Client: The target is L-fucose mutarotase from Histophilus somni: MLKGIHPAISPDLLKILAEMGHGDELVLSDAHFPAHQLHHKVVRADGISINSLLTGIAPLFEFDTYTEAPLIMMQAVEGDSLDPAVEQSYLQTIKSAVGNVPKLARMDRFAFYERAKQAYAVVITGETAKYGNIIIKKGVTPVK

My starting antibody Fv is: VH: QVQLQESGPGLVKPSQTLSLTCSFSGFSSSSSNAIWGWIRQPSGKGLEWLAYILSSDIISYNPSLKSRLTISKDTSKNQVSLKITSVTAADTAVYFCARMAYDSLAYWGQGTLVTVSS VL: DIQMTQSTSSLSASVGDRVTITCRASQRIFNFLAWYQQKPGKAVKLLIYYADELVSGVPSRFSGSGSGTDYTLTISSLQQEDFATYFCQQTLFLPLTFGQGTKLEIK

Predicted starting complex, target first:
Amino acid sequence: MLKGIHPAISPDLLKILAEMGHGDELVLSDAHFPAHQLHHKVVRADGISINSLLTGIAPLFEFDTYTEAPLIMMQAVEGDSLDPAVEQSYLQTIKSAVGNVPKLARMDRFAFYERAKQAYAVVITGETAKYGNIIIKKGVTPVK
Amino acid sequence: QVQLQESGPGLVKPSQTLSLTCSFSGFSSSSSNAIWGWIRQPSGKGLEWLAYILSSDIISYNPSLKSRLTISKDTSKNQVSLKITSVTAADTAVYFCARMAYDSLAYWGQGTLVTVSS
Amino acid sequence: DIQMTQSTSSLSASVGDRVTITCRASQRIFNFLAWYQQKPGKAVKLLIYYADELVSGVPSRFSGSGSGTDYTLTISSLQQEDFATYFCQQTLFLPLTFGQGTKLEIK
């Protein structure tokens, strides 16, 4: 365990976060997401919630400020509804870590899957919330 | 009171373009995530998905037919349309339009038979 | 592409029977499975979505079950109006694909 690294961040996940370049995207998926069917690079975070991962990731991660939406979640399908608490909790977790709330967009499930195929990696988590999947986009890390 | 109704030519000659229109009513105008689709069924055979169009104008085609298909919508007329170019006898089928809900084809039209024959 | 297989093309049954219709996917579909009923001259009807969720207005004698790659539609006590063709469909990935159909016929 390293000083300054949250316990939810596995060595494999830490490596991925360090490898990601400007504009690369990471998927934090719920437990039922078809990660292994969509992507060749899957990191498992079984039993860990997306909020716990975001708590650890956000201080290490510069969110892209030059895109319309560095955060992407799924739209609810017709016939279903969103629990607004899920989005609110993810945004509050990020805000607590970095002081601001990045822009968030929603897209349908099929578009989300296509975006996930193009991500740098997919982290399959223990998240159980309905529509509890989020794509985060890395910006430029400042260097002094 | 959700209704979908297909309209088509009935008979089309080989090599021509088959044009279909779906008229719909009774749906809430507030849904931004609506998905409209076309499905066909050759006589005595199974169902084949052809295309979807979303309210956001994202389109997806069955890859086996992609080069011949065009789907469009006209929300001011409550219509979704499908064109199939260069038809052959293999395109003879009952054609259905449908709307998704619950990630499934929740609402179907009655179907319209299209026969491709000389 | 995900292939959907209904190994039985037709079933014969009597009113009052318990009937099961099976459907297998070529890969895991995470309960993204729908069941449809088709009768001649009528619009196709959605019965079950997400593998086990009954559509409002569909009789409670219909139920869905299964997980992974194997799914089942059950009619607990067959009625005269239930003689029809039943299709499964996966809704996980495009292209959306249907099973071949199972025709339920009067014995």
């Amino acid at each position: 365990m390293l000083k300054g690294i949250h316990p939810a961040i596995s060595p494999d996940l830490l490596k991925i976060l360090a490898e990601m370049g400007h504009g690369d995207e990471l998927v934090l998926s719920d437990a039922h997401f078809p990660a292994h069917q969509l992507h060749h690079k899957v990191v498992r975070a079984d039993g860990i919630s997306i909020n716990s991962l975001l708590t650890g990731i956000a201080p290490l991660f510069e969110f892209d400020t030059y895109t319309e939406a560095p955060l992407i979640m799924m739209q609810a399908v017709e016939g279903d509804s969103l629990d607004p608490a899920v989005e609110q909790s993810y945004l509050q977790t990020i805000k607590s870590a970095v002081g601001n709330v990045p822009k968030l967009a929603r897209m349908d499930r099929f578009a989300f899957y296509e975006r996930a195929k193009q991500a740098y990696a997919v982290v399959i988590t223990g998240e159980t919330a309905k529509y509890g999947n989020i794509i985060i986009k890395k910006g430029v890390t400042p260097v002094k | 009171q959700v209704q979908l109704q297909e309209s088509g030519p009935g008979l089309v000659k080989p090599s021509q373009t088959l044009s279909l229109t779906c008229s719909f009513s009774g749906f809430s105008s507030s849904s931004s995530n609506a998905i409209w689709g076309w499905i066909r069924q050759p006589s005595g055979k199974g169902l084949e998905w052809l295309a979807y169009i979303l309210s956001s104008d994202i389109i997806s085609y069955n890859p086996s037919l992609k080069s011949r298909l065009t789907i469009s919508k006209d929300t001011s007329k409550n219509q979704v349309s499908l064109k199939i170019t260069s038809v052959t006898a293999a395109d003879t089928a009952v054609y259905f339009c449908a709307r998704m809900a619950y990630d499934s084809l929740a609402y179907w039209g009655q179907g319209t038979l299209v026969t491709v024959s000389s | 592409d995900i292939q959907m297989t209904q190994s039985t093309s037709s079933l014969s049954a009597s009113v009052g029977d318990r009937v099961t219709i099976t459907c297998r996917a070529s890969q895991r579909i995470f309960n993204f499975l729908a069941w449809y009923q088709q009768k001649p001259g009528k619009a196709v009807k959605l019965l079950i979505y997400y593998a086990d969720e009954l559509v409002s207005g569909v009789p409670s004698r219909f139920s869905g079950s299964g997980s992974g790659t194997d799914y089942t539609l059950t009619i607990s006590s067959l009625q005269q109006e239930d003689f029809a063709t039943y299709f499964c469909q996966q809704t996980l990935f495009l292209p959306l694909t249907f099973g071949q159909g199972t025709k339920l016929e009067i014995k």

Consultant: Every structure and binding outcome here is a prediction from modeled complexes, not a measurement.

Client: Numbering sequentially along the heavy chain (HC) and light chain (LC), does HC D103→Q make the binder stick better?

Consultant: No, predicted binding stays roughly where it was. The aspartate in CDR-H3 forms a salt bridge with target R109. Glutamine trades that for hydrogen bonds to target R109 and Y131, perhaps an even exchange, and still rests against target V77. The starting design remains our template.

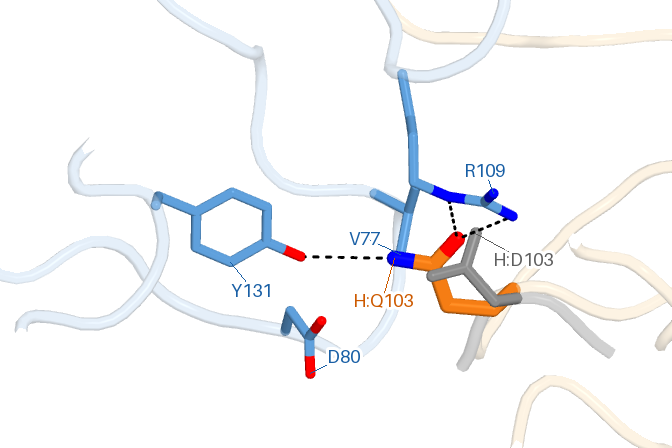
HC D103→Q, with the old side chain gray, the new one orange, and target V77, D80, R109 and Y131 blue. Dashes in these pictures mark polar contacts in a single prediction; the description keeps to bonds found in a majority of the models.

Client: Is HC A34→R likely to harm binding?

Consultant: No, it is predicted to help, and it joins the template. Either residue at this CDR-H1 position only grazes target E78, and HC N33 loses a hydrogen bond to the backbone of target A76, so the contacts don't explain the gain.

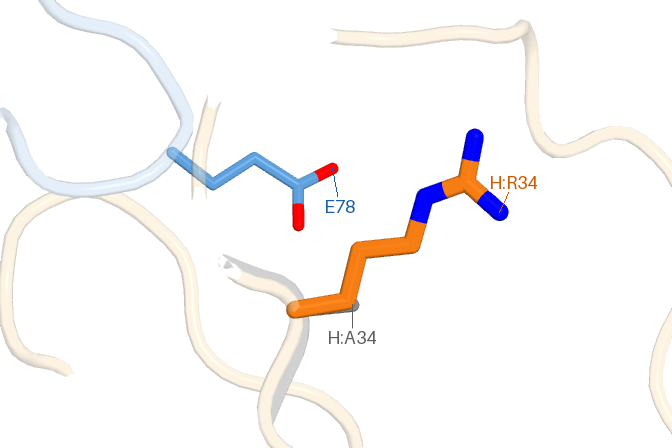
HC A34→R beside target E78.

Client: Does HC Y102→H/LC F30→N/LC L92→W retain less affinity than the template?

Consultant: Yes, it is predicted to retain less, so the template stands. Histidine preserves the contacts with target E78 and G79. However, asparagine gives up packing against target P34 and Q37, and tryptophan loses leucine's contact with target Y113. Reduced light-chain packing may be responsible, but this step isolates no single replacement.

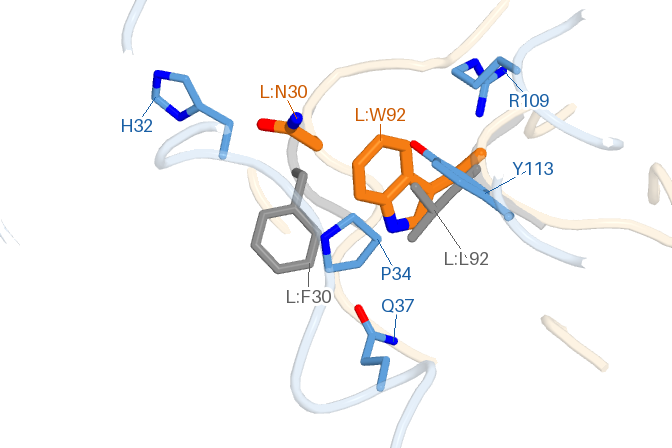
LC L92→W/LC F30→N with target H32, P34, Q37, R109 and Y113.

Client: With LC R28→N/LC F30→T/LC F32→E, is binding tightened or loosened?

Consultant: Seemingly neither, in the model. Within CDR-L1, LC 28 keeps its backbone hydrogen bond to target Q37, threonine loses the ring's contacts with target P34 and Q37, and glutamate turns packing against target R109 into a salt bridge. Gains and losses may cancel, and the template is unchanged.

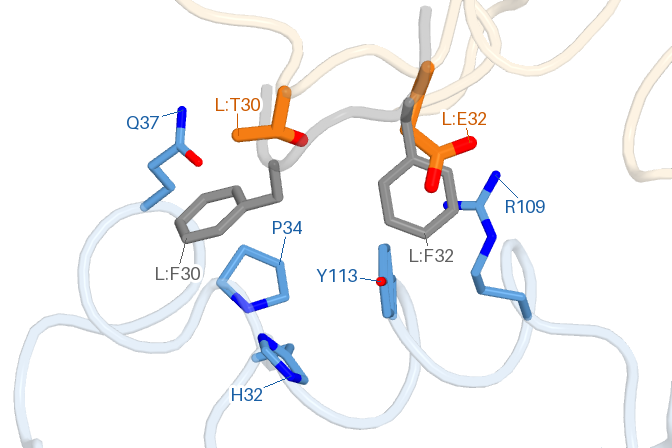
LC F30→T/LC F32→E with target H32, P34, Q37, R109 and Y113.

Client: Up, down or flat: how does HC N33→K/HC A101→S/LC F32→Q affect binding?

Consultant: Sharply down, by prediction, so none is kept. Lysine leaves target Q75 for A76, E78 and D80, serine loses alanine's packing against target E78, and glutamine hydrogen-bonds to target R109 where phenylalanine packed. HC Y102 also loses its backbone bond to target E78 and its contact with G79. That disturbance of CDR-H3 is a plausible cause, whichever replacement triggers it.

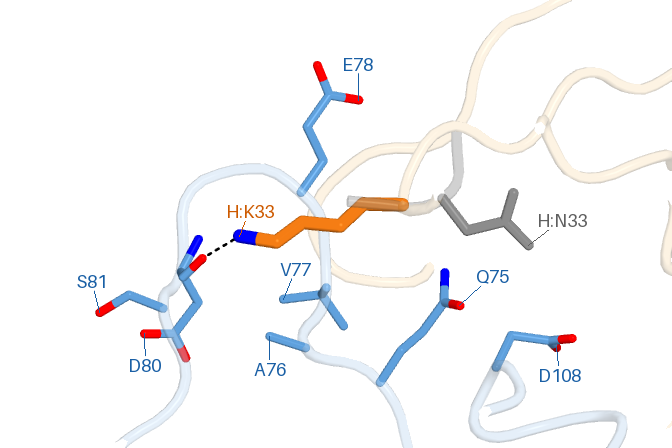
HC N33→K with target Q75, A76, V77, E78, D80, S81 and D108.

Client: Is the LC F32→Y variant a stronger binder?

Consultant: No, it is expected to bind about as well, so the template keeps phenylalanine. Both rings lie against target R109, and the added hydroxyl appears to offer little.

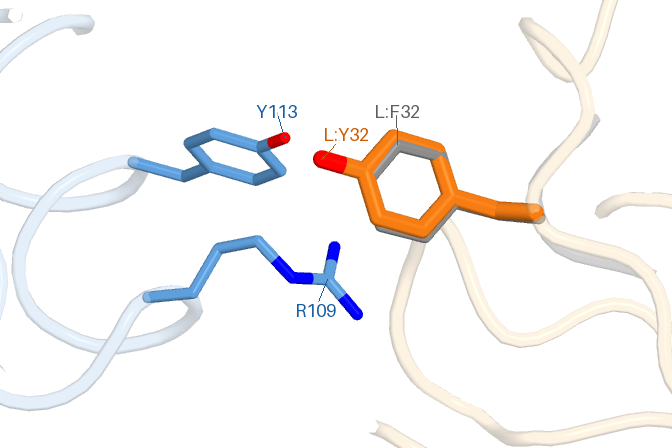
LC F32→Y beside target R109 and Y113.

Client: Does LC T91→E improve the hold on the target?

Consultant: No, it makes predicted binding far worse and is dropped. This CDR-L3 threonine hydrogen-bonds to target R109 through its backbone. With glutamate, the antibody cannot be placed reliably, so there are no new contacts to interpret. A longer, charged side chain may simply not fit, even near an arginine.

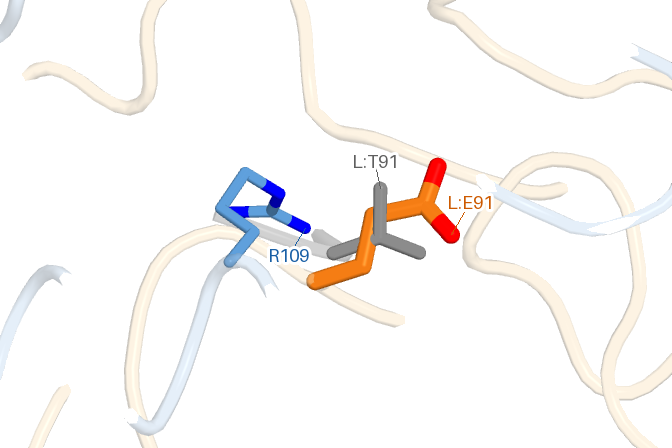
LC T91→E with target R109.

Client: Is HC A101→V/HC Y102→L/LC F32→Y likely to be harmful?

Consultant: No, the prediction is beneficial, and all three enter the template. Valine packs against target E78 as alanine did. Leucine keeps the backbone-to-backbone bond with E78 and extends the packing from target G79 to D80, while the LC ring stays against target R109. Since LC F32→Y alone is neutral, the CDR-H3 pair probably contributes, perhaps by fitting this target loop more closely.

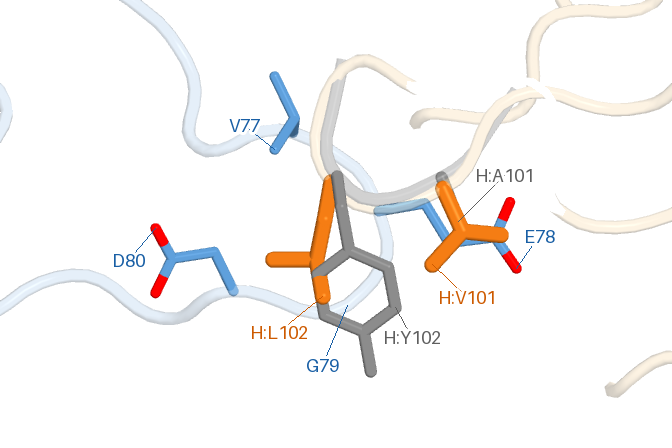
HC Y102→L/HC A101→V with target V77, E78, G79 and D80.

Client: Does HC S31→K/HC I58→H/HC M100→H retain less affinity than the template?

Consultant: Yes, computed affinity falls, so the template stays. The original residues only skim target E78 or D108. Lysine finds no lasting partner, while HC H58 meets target A111 and HC H100 meets target F110. Elsewhere, HC L102 loses target D80 and LC Q27 loses its bond to target Q37. Burying polar histidines may cost more than the new contacts return, though the three effects can't be separated.

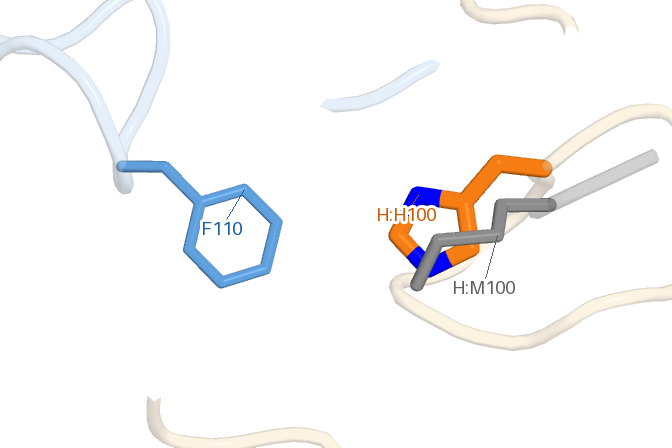
HC M100→H beside target F110.

Client: With LC F93→L, is binding tightened or loosened?

Consultant: Loosened, by the look of the model. This CDR-L3 phenylalanine spans target P34, Q37, L38 and Y113, whereas leucine reaches only Y113. HC Y52 and LC L96 also lose contact with target F110. The broad ring seems necessary to cover this largely nonpolar patch, and it stays in the template.

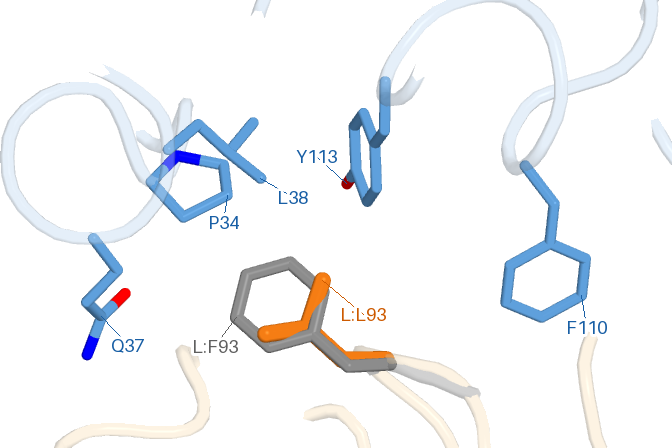
LC F93→L with target P34, Q37, L38, F110 and Y113.

Client: Up, down or flat for HC L102→Y?

Consultant: Down, in the prediction, so leucine stays. Tyrosine keeps the contacts with target E78, G79 and D80 and even adds a hydrogen bond to the G79 backbone, although LC Q27 loses its bond to target Q37. This step favors leucine in the present template, but the local contacts don't show why.

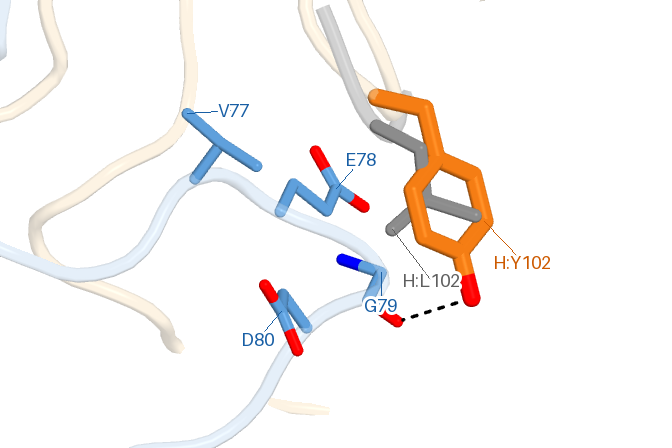
HC L102→Y with target V77, E78, G79 and D80.

Client: Is the LC Y32→F variant a stronger binder?

Consultant: No, modeled binding is about the same. Either ring rests against target R109, again suggesting that the hydroxyl is dispensable. The template keeps tyrosine.

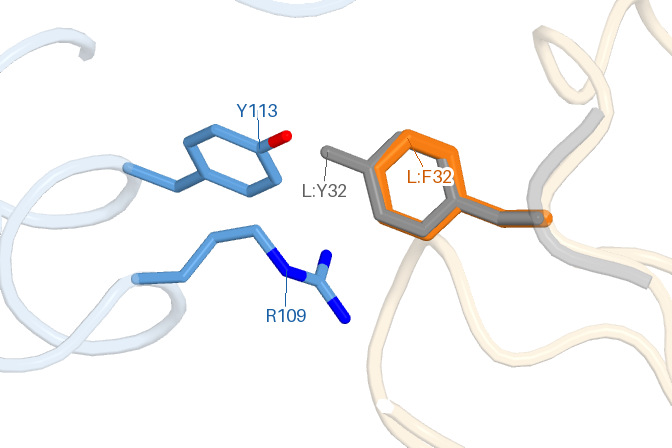
LC Y32→F beside target R109 and Y113.

Client: Does HC L102→Y/LC F30→L/LC Y32→F make the binder stick better?

Consultant: No, predicted binding hardly moves, and the template stands. Tyrosine holds target E78 and G79 but loses D80, while the LC replacements preserve packing against target P34 and R109. HC L102→Y is unfavorable alone, so its cost apparently depends on the accompanying residues.

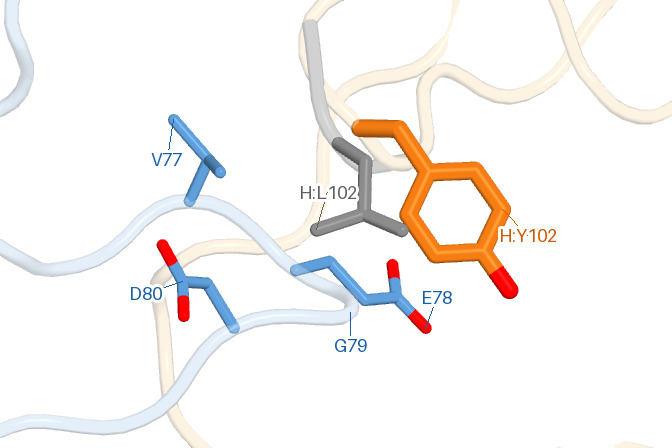
HC L102→Y with target V77, E78, G79 and D80.

Client: Is HC Y52→F likely to hurt binding?

Consultant: No, it is predicted to help slightly, and it joins the template. Both rings at this CDR-H2 position sit against target F110, and no other contact changes. Shedding a hydroxyl may suit that nonpolar neighbor.

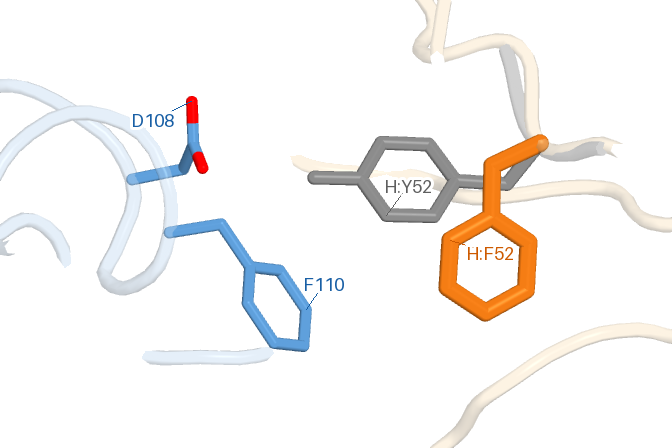
HC Y52→F beside target D108 and F110.

Client: Does HC R34→A retain less affinity than the template?

Consultant: No, expected affinity is about the same. Both residues merely brush target E78, and with alanine, HC N33 gains contacts with target V77 and E78, which may compensate. Arginine stays, but its earlier advantage is not evident in this background.

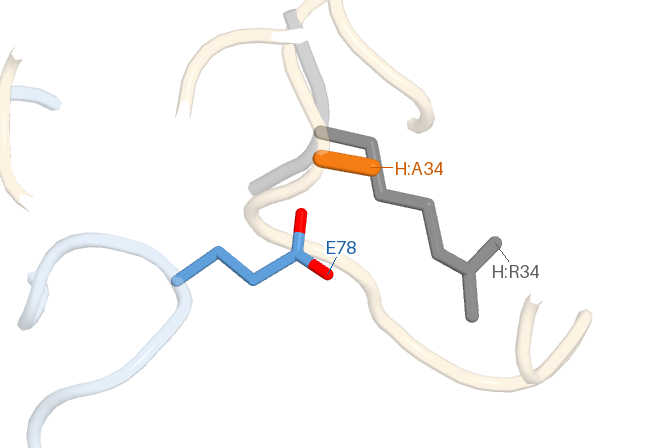
HC R34→A beside target E78.

Client: With LC F30→N, is binding tightened or loosened?

Consultant: Seemingly neither, as modeled, so phenylalanine stays. Asparagine exchanges packing against target P34 and Q37 for a hydrogen bond to Q37. Its tolerance here suggests it was not the sole cause of the loss when combined with HC Y102→H/LC L92→W.

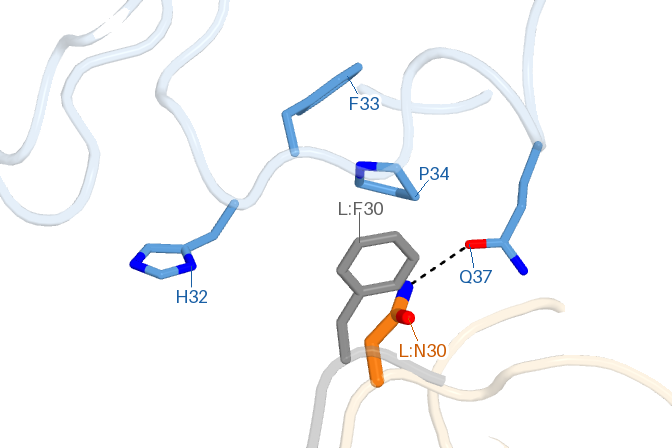
LC F30→N with target H32, F33, P34 and Q37.

Client: Which design comes out best overall?

Consultant: The one carrying HC A34→R/HC Y52→F/HC A101→V/HC Y102→L/LC F32→Y, which is predicted to bind far better than the start, with a confidently modeled interface: VH: QVQLQESGPGLVKPSQTLSLTCSFSGFSSSSSNRIWGWIRQPSGKGLEWLAFILSSDIISYNPSLKSRLTISKDTSKNQVSLKITSVTAADTAVYFCARMVLDSLAYWGQGTLVTVSS VL: DIQMTQSTSSLSASVGDRVTITCRASQRIFNYLAWYQQKPGKAVKLLIYYADELVSGVPSRFSGSGSGTDYTLTISSLQQEDFATYFCQQTLFLPLTFGQGTKLEIK

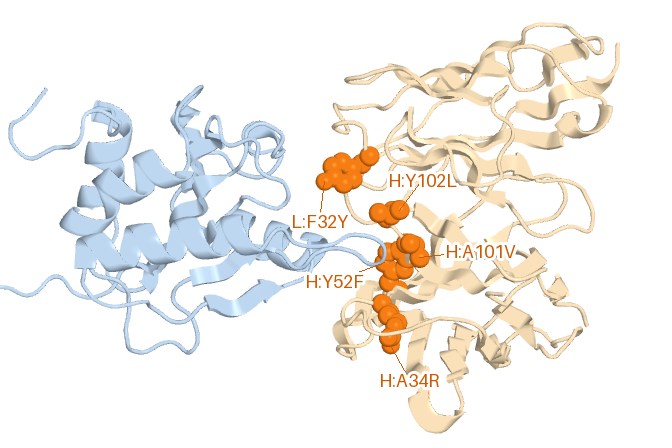
The whole final complex, with the target pale blue, the binder pale orange, and side chains that differ from the start as orange spheres.

Client: What does this target want from a binder?

Consultant: Along the target loop from E78 to D80, the predictions favor aliphatic side chains, HC V101 and L102, with the backbone bond from HC 102 to E78 intact. Target R109 is held by HC D103, a ring at LC 32 and the backbones of LC T91 and L92, though glutamine serves about as well at HC 103. The nonpolar patches favor phenylalanine: clearly at LC 93, against target P34, L38 and Y113, and slightly at HC 52, against target F110.

The salt bridge from HC R99 to target E78 also supports the modeled interface, as do HC L54 against target D108 and LC L94 and L96 against target F110, but these positions are untested. LC 30 tolerates some variety.

The predictions argue against glutamate at LC 91, leucine at LC 93, and combinations that pull CDR-H3 off the target loop. Extra polar contacts alone are no assurance of better predicted binding.